Substitutions in a minibinder against a Thalassobaculum metallohydrolase

The target was a D-Ala-D-Ala carboxypeptidase family metallohydrolase from an unclassified Thalassobaculum, possibly a single domain of it.

Target sequence: MSLALPDPKSSVIPDWQWKNFTPDELRCKYTGLLVVVPDFMDKLQTLREILGFPFIISSGYRHRTHPAERNKAQPGTHAYGRAVDIQVYGVRALAIVEQARAFGFTGIGVSQPNGSDGPRFVHLDDMTAAEGYHAPRPALWTY

Starting minibinder: QDMTLEELVEAIMADDGMEGEKEFGQAFLKWLKERGVKTLSYEEMLKFMEAYPELAAKAEAEAQ

Co-folded model of the target and the binder:
């Protein structure tokens, strides 16, 4: 049994309740489409409130046609609307990585390239093996 | 495979262009080793920052 991929054309965007985020910053950058998963957003909002610094979202939902998704044999976490990449570095990145598991995130990816080699971000997702996600969780990795 | 504590701190805190960040990472690893701490801990990071406030302030300023 596989985990069902949400369809943004049939997904309902709930009344917005996550005060530190906007729908626009979470939209797929390639398609403009959006899937919102309230339980994931609750975790993200709570972590944001406890840490007390802005989360600059470089990637949220990715539609399956997004260049980073379209050649995958199985959909990635962003295609489920259950992942974000947070543009962050230094002690703030360290704080996010250290707290993520306590706040219910199960996938933690660390991309911190030197200097001008690219943007530094931390990936968070809440996918689980119990629900049928195809990659191991919990997981902590670098790019 | 799980990342070592050193690998994780280096992945986050080793940017040569941010001297305070690099100094923080090196000192924090030493702090953890001296106390036998084998995994990253926000509680231990907060204790370290309280013990070394000037280093913490420099790294914090760079993270903004």
């Amino acid at each position: 049994m596989s985990l069902a991929l949400p369809d943004p054309k049939s997904s309902v965007i709930p009344d917005w309740q996550w005060k530190n985020f906007t729908p626009d910053e979470l939209r797929c950058k390639y398609t403009g489409l959006l899937v919102v998963v309230p339980d994931f957003m609750d975790k993200l909002q709570t972590l944001r409130e406890i840490l007390g610094f802005p989360f600059i979202i470089s990637s949220g939902y990715r539609h399956r046609t997004h260049p980073a998704e379209r050649n995958k044999a199985q959909p990635g976490t962003h295609a489920y609307g259950r992942a974000v990449d947070i543009q962050v570095y230094g002690v703030r990145a360290l704080a996010i990585v250290e707290q993520a598991r306590a706040f219910g995130f199960t996938g933690i990816g660390v991309s911190q390239p030197n200097g001008s080699d690219g943007p530094r971000f931390v990936h968070l997702d809440d996918m689980t093996a119990a629900e049928g996600y195809h990659a191991p969780r919990p997981a902590l990795w670098t790019y | 495979q799980d990342m070592t504590l050193e690998e994780l701190v280096e992945a986050i805190m080793a940017d040569d262009g941010m001297e305070g960040e690099k100094e923080f990472g090196q000192a924090f690893l030493k702090w953890l080793k001296e106390r036998g701490v084998k995994t990253l801990s926000y509680e231990e990071m907060l204790k370290f920052m309280e013990a070394y406030p000037e280093l913490a302030a420099k790294a914090e300023a760079e993270a903004q």

All structures and binding effects described here were computed, and none was measured.

1. The first candidate put isoleucine in place of the binder's Met13 and glutamine in place of Asp15. Met13 had rested against the target's Gly90, Val91 and Leu94, while Asp15 hydrogen-bonded to the Gly115 backbone and formed a salt bridge with Arg120. The candidate was predicted to bind worse than the start and could not be docked reliably. Either the branched isoleucine or the longer, uncharged glutamine may have been responsible.

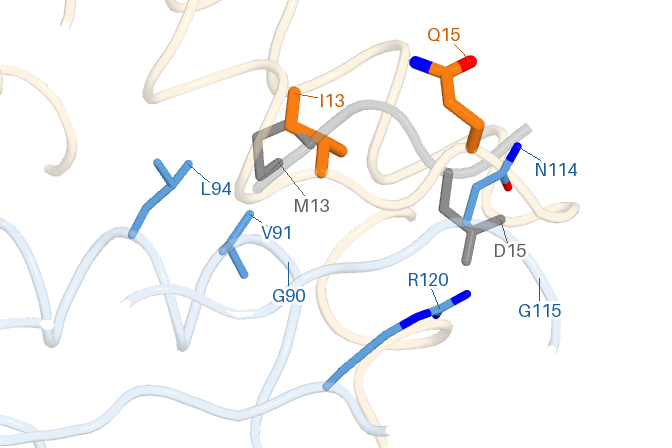
Isoleucine for Met13 and glutamine for Asp15, with old side chains gray, new ones orange and target residues, including Val91, Leu94 and Arg120, blue. In every panel, a dashed line is a polar contact in that particular model; the description keeps to bonds found in a majority of the models.

2. Asparagine went in place of Asp15, the partner of the target's Arg120, and glutamate in place of Asp16, which had only grazed the target's Asn114. Predicted binding was far better, making this the running best. Asn15 hydrogen-bonded to the backbone of the target's Pro113 and Gly115, and Glu16 lay against Asn114, bonding to it through its own backbone. A closer polar fit to this loop apparently outweighed losing the salt bridge and some contacts at binder Met18 and Tyr42.

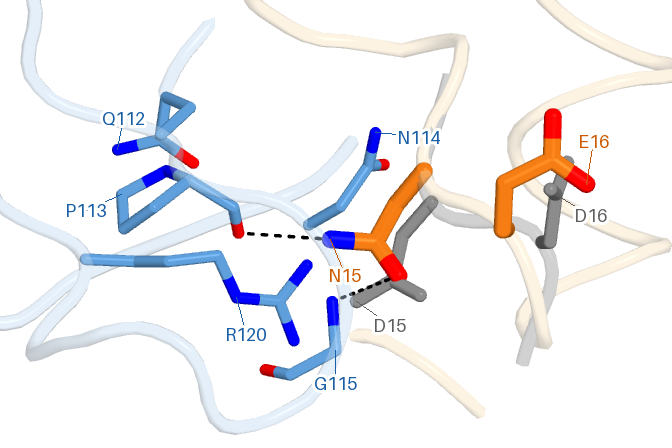
Asparagine for Asp15 and glutamate for Asp16 beside the target's Pro113, Asn114, Gly115 and Arg120.

3. This candidate had valine in place of Ile12, which sat against the target's Ala93, Leu94, Val97 and Val110, and isoleucine in place of Phe24, which touched Val91. It was predicted to bind far worse, and its placement was uncertain. Both substitutions shrank hydrophobic side chains, plausibly leaving gaps.

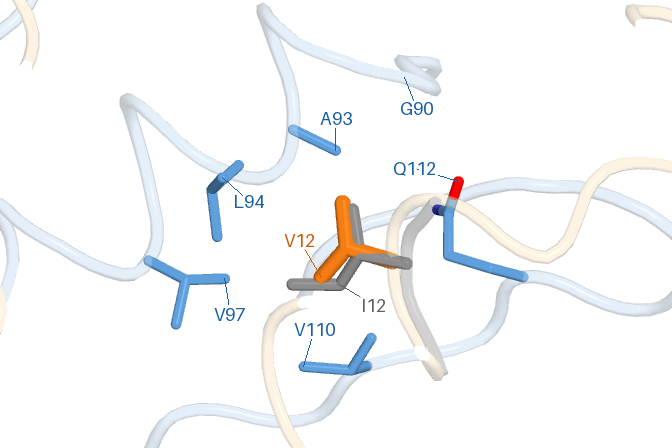
Valine for Ile12 among the target's Ala93, Leu94, Val97 and Val110.

4. Glycine in place of Glu21 came with tyrosine in place of Met45. Glu21 had touched the target's Gly90 and paired with Arg120, and Met45 had covered Leu94, Ala95 and Glu98. The model predicted worse binding. Gly21 made no lasting contact, whereas Tyr45 kept the methionine's partners and added a hydrogen bond to the target's Val91 backbone. Binder Glu60 also gained a salt bridge to Arg92. The cost could have been the lost Glu21 contacts or an awkward fit for the rigid ring.

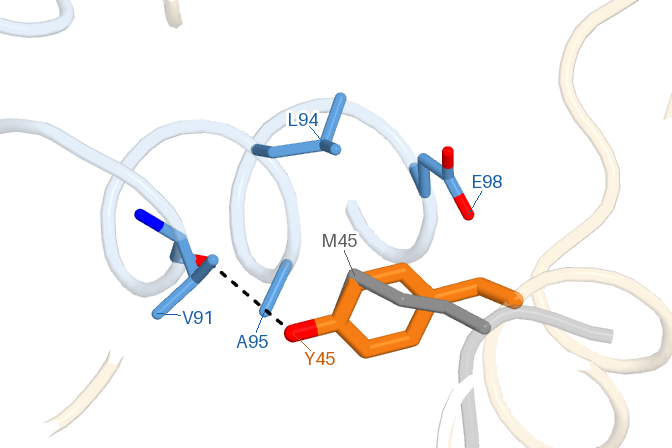
Tyrosine for Met45 near the target's Val91, Leu94, Ala95 and Glu98.

5. Next came threonine in place of Met3, which lay against the target's Thr142, and tyrosine in place of Glu60, which touched Val91. The pair was predicted to bind far worse, with no dependable binding position. Threonine may have been too short to reach the target's strand, or tyrosine too bulky beside its helix.

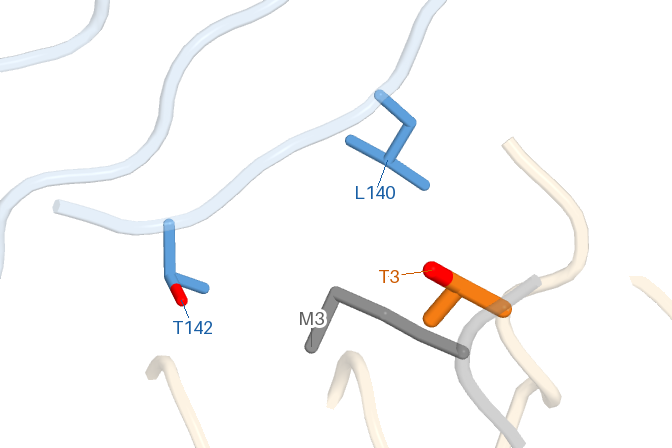
Threonine for Met3 near the target's Leu140 and Thr142, overlaid on the earlier design's pose.

6. Glycine in place of Glu21, again removing the side chain that met the target's Gly90 and Arg120, was combined with lysine in place of Leu46, which had no regular contact with the target. This candidate was predicted to bind better and became the running best. Neither new residue engaged the target, so the contacts did not explain the gain. The Glu21 salt bridge was evidently dispensable here, which made Tyr45 the likelier problem in candidate 4.

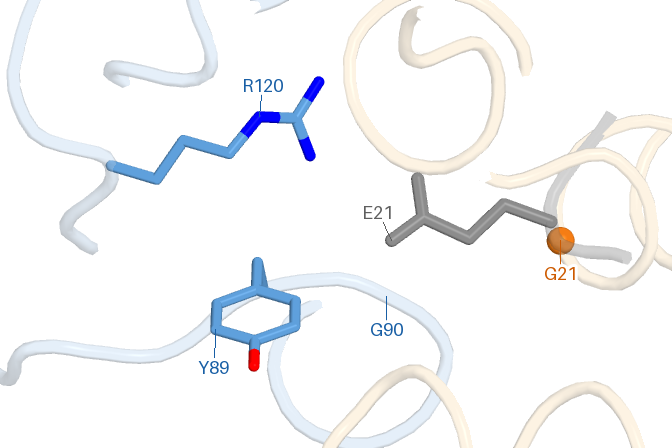
Glycine for Glu21 near the target's Tyr89, Gly90 and Arg120.

7. The only substitution was tyrosine in place of Phe28, whose ring leaned on the target's Leu94. Better binding was predicted, and the tyrosine was carried forward. It kept Leu94 and also reached the target's Glu98, forming a hydrogen bond. Since nothing else was substituted, the gain belonged to the added hydroxyl, which probably suited a spot where hydrophobic surface meets an acidic side chain.

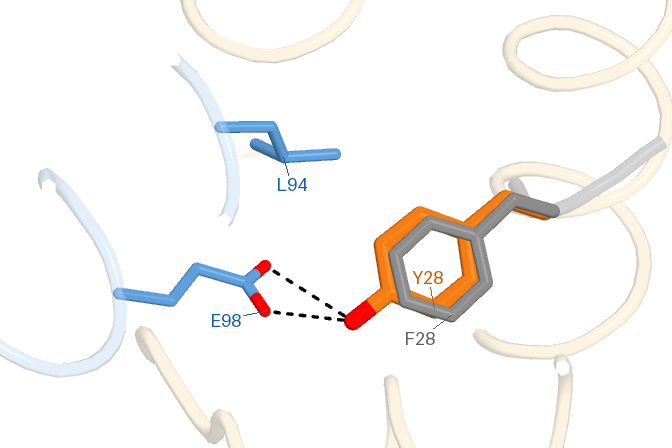
Tyrosine for Phe28 with the target's Leu94 and Glu98.

8. Glutamine was tried in place of Ile12, by then nestled among the target's Gly90, Ala93, Leu94, Val97 and Val110. It was predicted to bind far worse, and no trustworthy complex emerged. Burying an amide among nonpolar groups was the likely penalty. Together with the valine in candidate 3, this suggested a site needing both hydrophobicity and enough bulk.

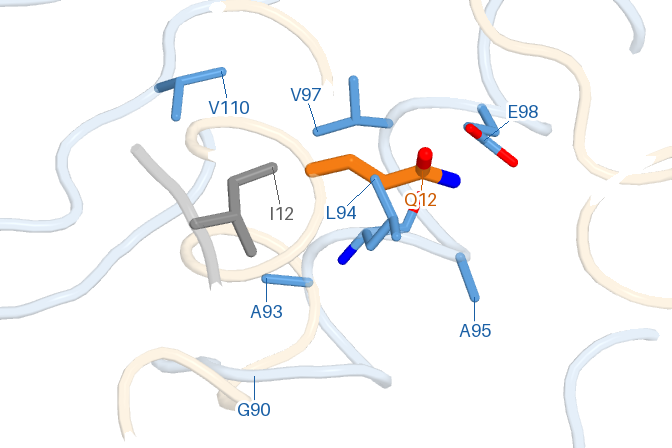
Glutamine for Ile12 near the target's Ala93, Leu94, Val97 and Val110, overlaid on the earlier design's pose.

9. Tyrosine in place of Phe24 was paired with leucine in place of Ala59. Both old residues touched the target's Val91. The prediction was far worse binding, with the binder's position left in doubt. Extra bulk may have crowded Val91, and a hydroxyl at position 24 may have lacked the kind of partner that Tyr28 had found.

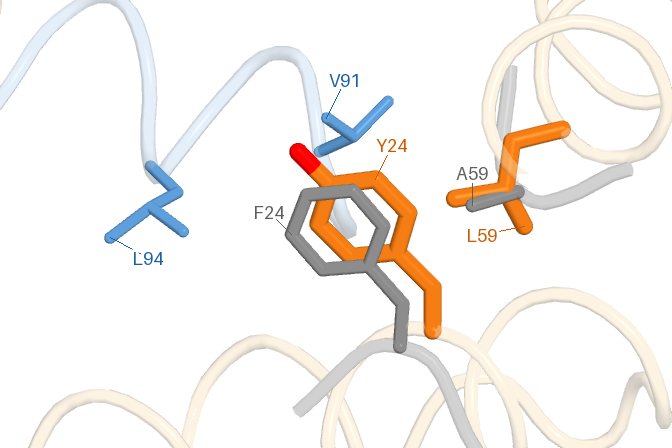
Tyrosine for Phe24 and leucine for Ala59 around the target's Val91 and Leu94.

10. Valine went in place of Met13, which spanned the target's Gly90, Val91 and Leu94, and lysine in place of Gln64, whose backbone hydrogen-bonded to the target's Tyr89. This candidate was predicted to bind far worse. Lys64 preserved that bond, while Val13 no longer reached Gly90. As in candidate 1, a shorter, β-branched residue may have been a poor stand-in for flexible methionine, although neither candidate tested it alone.

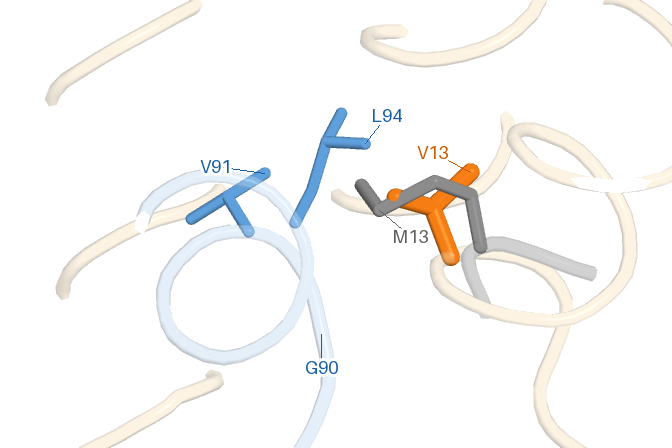
Valine for Met13 beside the target's Gly90, Val91 and Leu94.

11. This candidate carried lysine in place of Leu40, a loop residue against the target's Glu98, and proline in place of Ala63, which touched Arg92 from the binder's last helix. Predicted binding was far worse, and the model could not settle on an arrangement. Proline may have disrupted the helix end, or lysine may have removed useful hydrophobic packing, however attractive its charge looked beside Glu98.

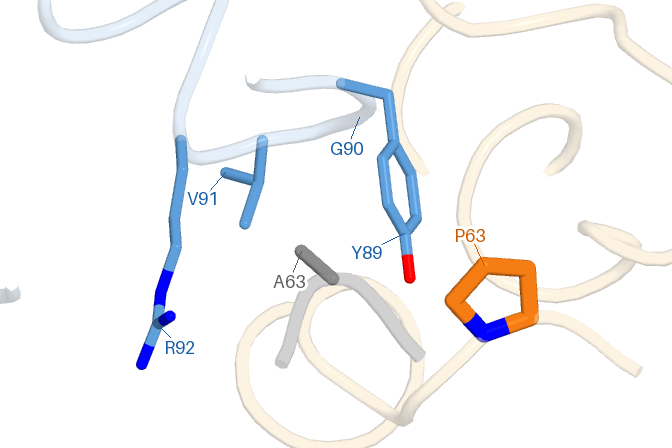
Proline for Ala63 near the target's Tyr89, Val91 and Arg92, overlaid on the earlier design's pose.

12. Phenylalanine in place of Tyr42 came with glycine in place of Ala59. Tyr42 had contacted the target's Leu51, Ala95, Glu98 and Gln99, and Ala59 its Val91. The pair was predicted to bind worse. Phe42 retained those partners, but Gly59 hardly reached Val91, and binder residues 62 and 64 lost their backbone hydrogen bonds to the target's Tyr89. Glycine plausibly loosened the last helix, though the missing hydroxyl could also have mattered.

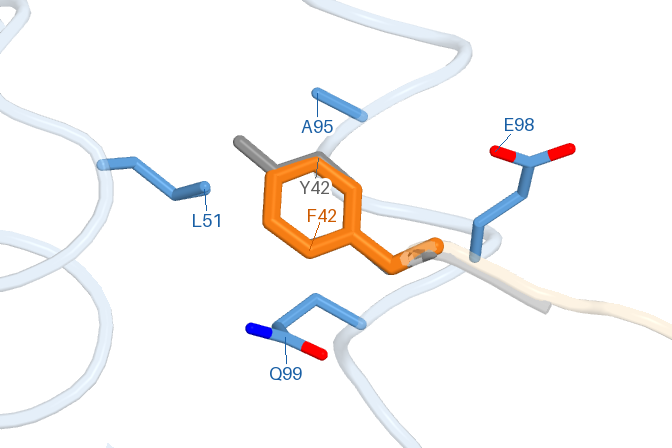
Phenylalanine for Tyr42 with the target's Leu51, Ala95, Glu98 and Gln99.

13. Isoleucine went in place of Leu8, which touched the target's Val97 and Leu140, and asparagine in place of Ala11, which brushed Gln112. The candidate was predicted to bind better and took over as the running best. Ile8 exchanged Val97 for Val110 while keeping Leu140, and Asn11 made only glancing contacts. Binder Asp2 now lay against the target's Ala139 and Leu140 and hydrogen-bonded to the Leu140 backbone. Better seating of the N-terminus on this strand may have offset hydrogen bonds lost at binder Asn15 and Glu62, but neither substitution could be credited separately.

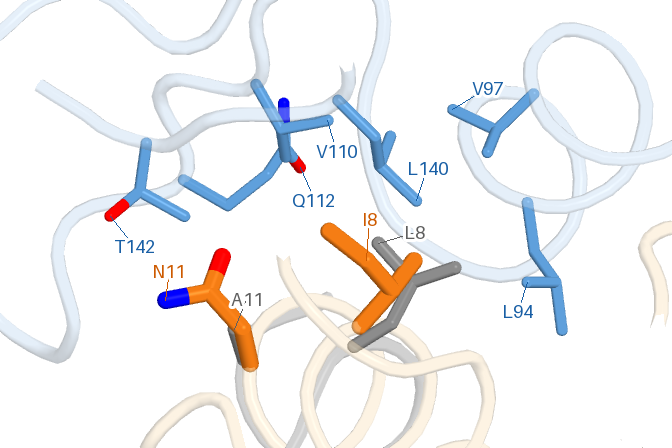
Isoleucine for Leu8 and asparagine for Ala11 near the target's Val97, Val110, Gln112 and Leu140.

14. Asparagine in place of Gln1, which skimmed the target's Leu140, was joined by tyrosine in place of Asp2, which held Ala139 and Leu140. Worse binding was predicted. Both new residues made only faint contact, the position 2 hydrogen bond disappeared, and binder Met3 lost its backbone pairing with Leu140. The N-terminus seemed to have loosened from the strand, perhaps because tyrosine could not reproduce the compact aspartate's bond.

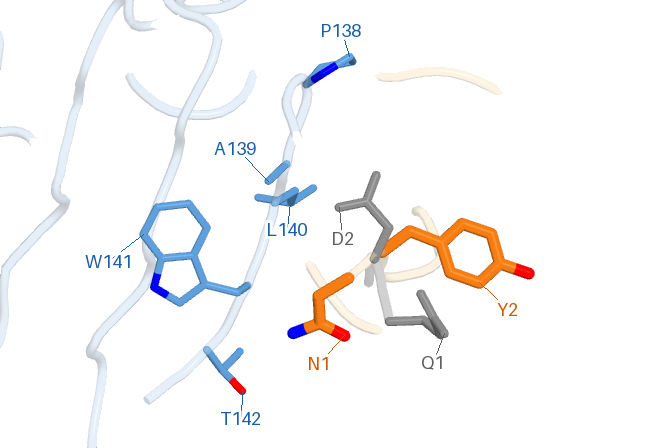
Asparagine for Gln1 and tyrosine for Asp2 along the target's Ala139, Leu140 and Trp141.

15. Tyrosine was put in place of Leu5, at the fringe of the target's Glu98, and asparagine in place of Ile8, which lay against Val110 and Leu140. This version was predicted to bind far worse and gave no credible docking. A polar residue facing hydrophobic side chains was the likelier cause, although Tyr5 could have contributed.

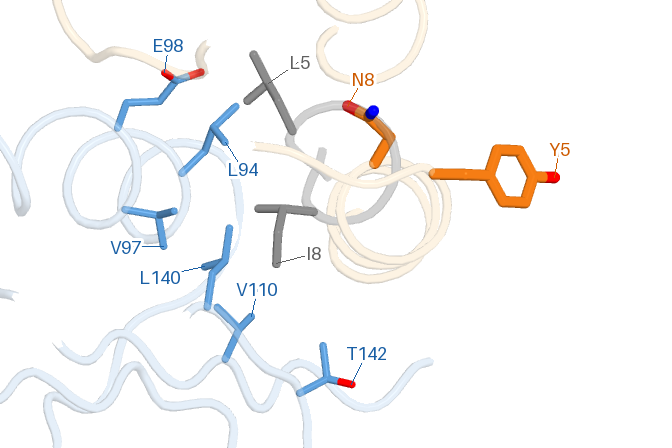
Tyrosine for Leu5 and asparagine for Ile8 near the target's Glu98, Val110 and Leu140, overlaid on the earlier design's pose.

16. Isoleucine in place of Met18, which touched the target's Tyr89, accompanied leucine in place of Tyr42, which spread across Leu51, Ala95, Glu98 and Gln99. The result was far worse predicted binding. Ile18 still met Tyr89, but Leu42 kept only Gln99, and neighboring Ser41 lost its backbone hydrogen bond to the target's Glu98. Since phenylalanine had preserved the Tyr42 contacts, covering this patch probably required an aromatic ring.

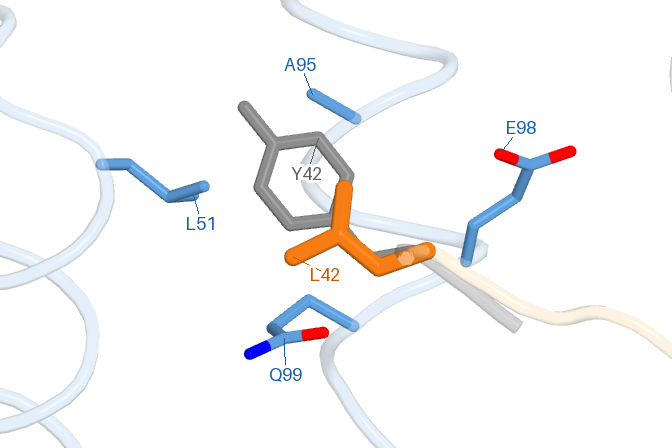
Leucine for Tyr42 with the target's Leu51, Ala95, Glu98 and Gln99.

17. Threonine was tested alone in place of Tyr28, which touched the target's Leu94 and hydrogen-bonded to Glu98. It was predicted to bind far worse, leaving the complex poorly defined. Threonine also has a hydroxyl, but was presumably too short to deliver it to Glu98 or to cover Leu94 as either aromatic residue had.

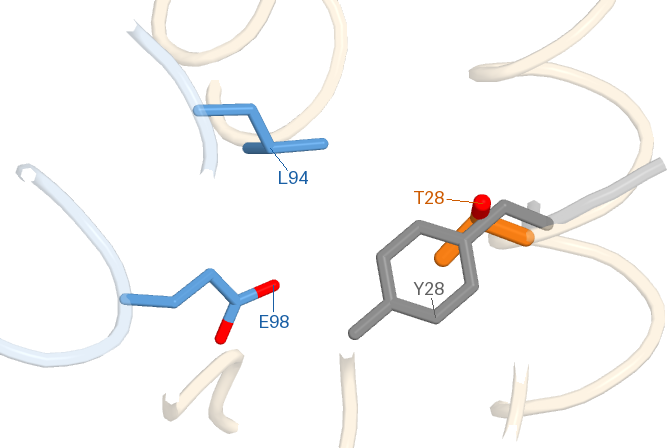
Threonine for Tyr28 near the target's Leu94 and Glu98, overlaid on the earlier design's pose.

18. Lysine went in place of Ser41, whose backbone hydrogen-bonded to the target's Glu98. The model predicted that it would bind worse. Lys41 formed no salt bridge and only grazed Glu98, while binder Met3 and Ile8 lost some packing. Serine may have held the loop before the third helix in a shape that presented its backbone to the target.

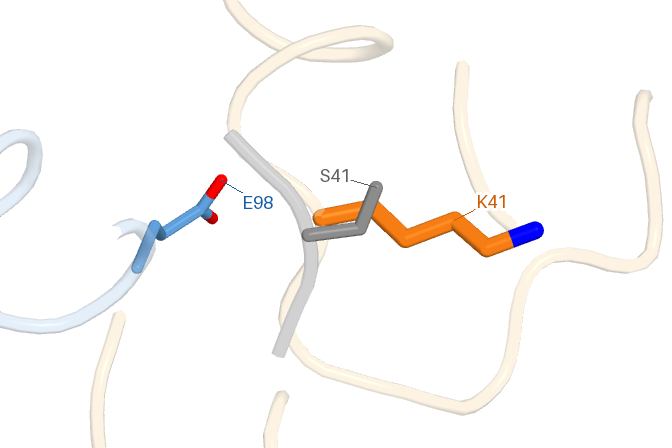
Lysine for Ser41 beside the target's Glu98.

19. Valine in place of Ile8, which touched the target's Val110 and Leu140, came with threonine in place of Ala59, which touched Val91. This candidate was predicted to bind worse. Val8 lost Val110 and Thr59 scarcely met Val91, although binder Asn15 gained hydrogen bonds to the backbone of the target's Gln112 and Pro113. Those bonds apparently did not make up for thinner hydrophobic packing and the loss of the Ser41 bond to the target's Glu98.

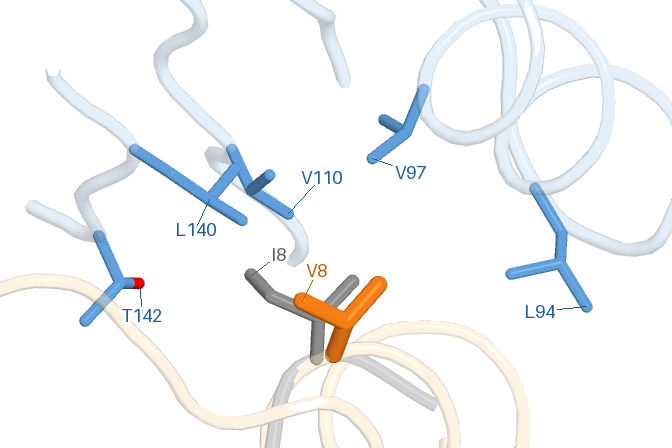
Valine for Ile8 near the target's Val110 and Leu140.

The best design overall was candidate 13, which carried Ile8, Asn11, Asn15, Glu16, Gly21, Tyr28 and Lys46. It was predicted to bind far better than the start, with a confidently modelled interface.

Final sequence: QDMTLEEIVENIMANEGMEGGKEFGQAYLKWLKERGVKTLSYEEMKKFMEAYPELAAKAEAEAQ

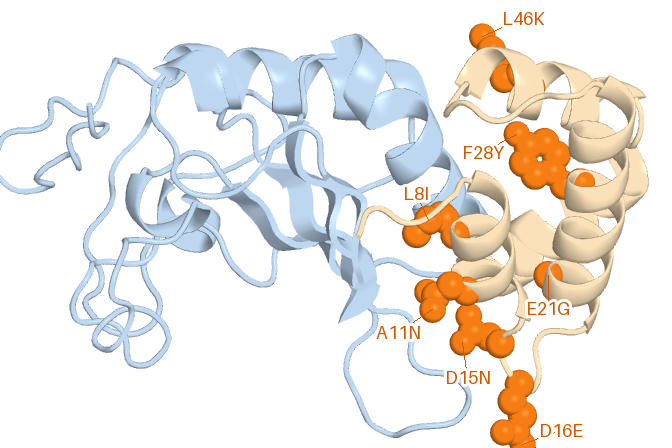
The final complex, with the target pale blue, the binder pale orange and side chains that differ from the start as orange spheres.

For this target, the predictions favored hydrophobic coverage of the helix bearing Val91 and Leu94 and of nearby Val110 and Leu140. On the binder, that meant isoleucine at 8 and 12, methionine at 13 and 45, phenylalanine at 24 and a small alanine at 59. Tyrosine suited position 28, where it could cover the target's Leu94 and bond to Glu98, and position 42, where its ring spanned the patch from the target's Leu51 to Gln99.

Around this core, the predictions favored polar contacts involving backbone atoms: binder Asp2 and Met3 with the target's Leu140, Ser41 with Glu98, and the Asn15 and Glu16 pair with the loop around Asn114. Salt bridges to the target's Arg120 were dispensable.

They disfavored polar or smaller residues at binder positions 8 and 12, β-branched residues at 13, loss of the ring at 28 or 42, and lysine at 40 or 41 despite the nearby Glu98. The evidence was firmest at 12, 28 and 41, where substitutions were tested alone, and the other preferences were inferred from pairs.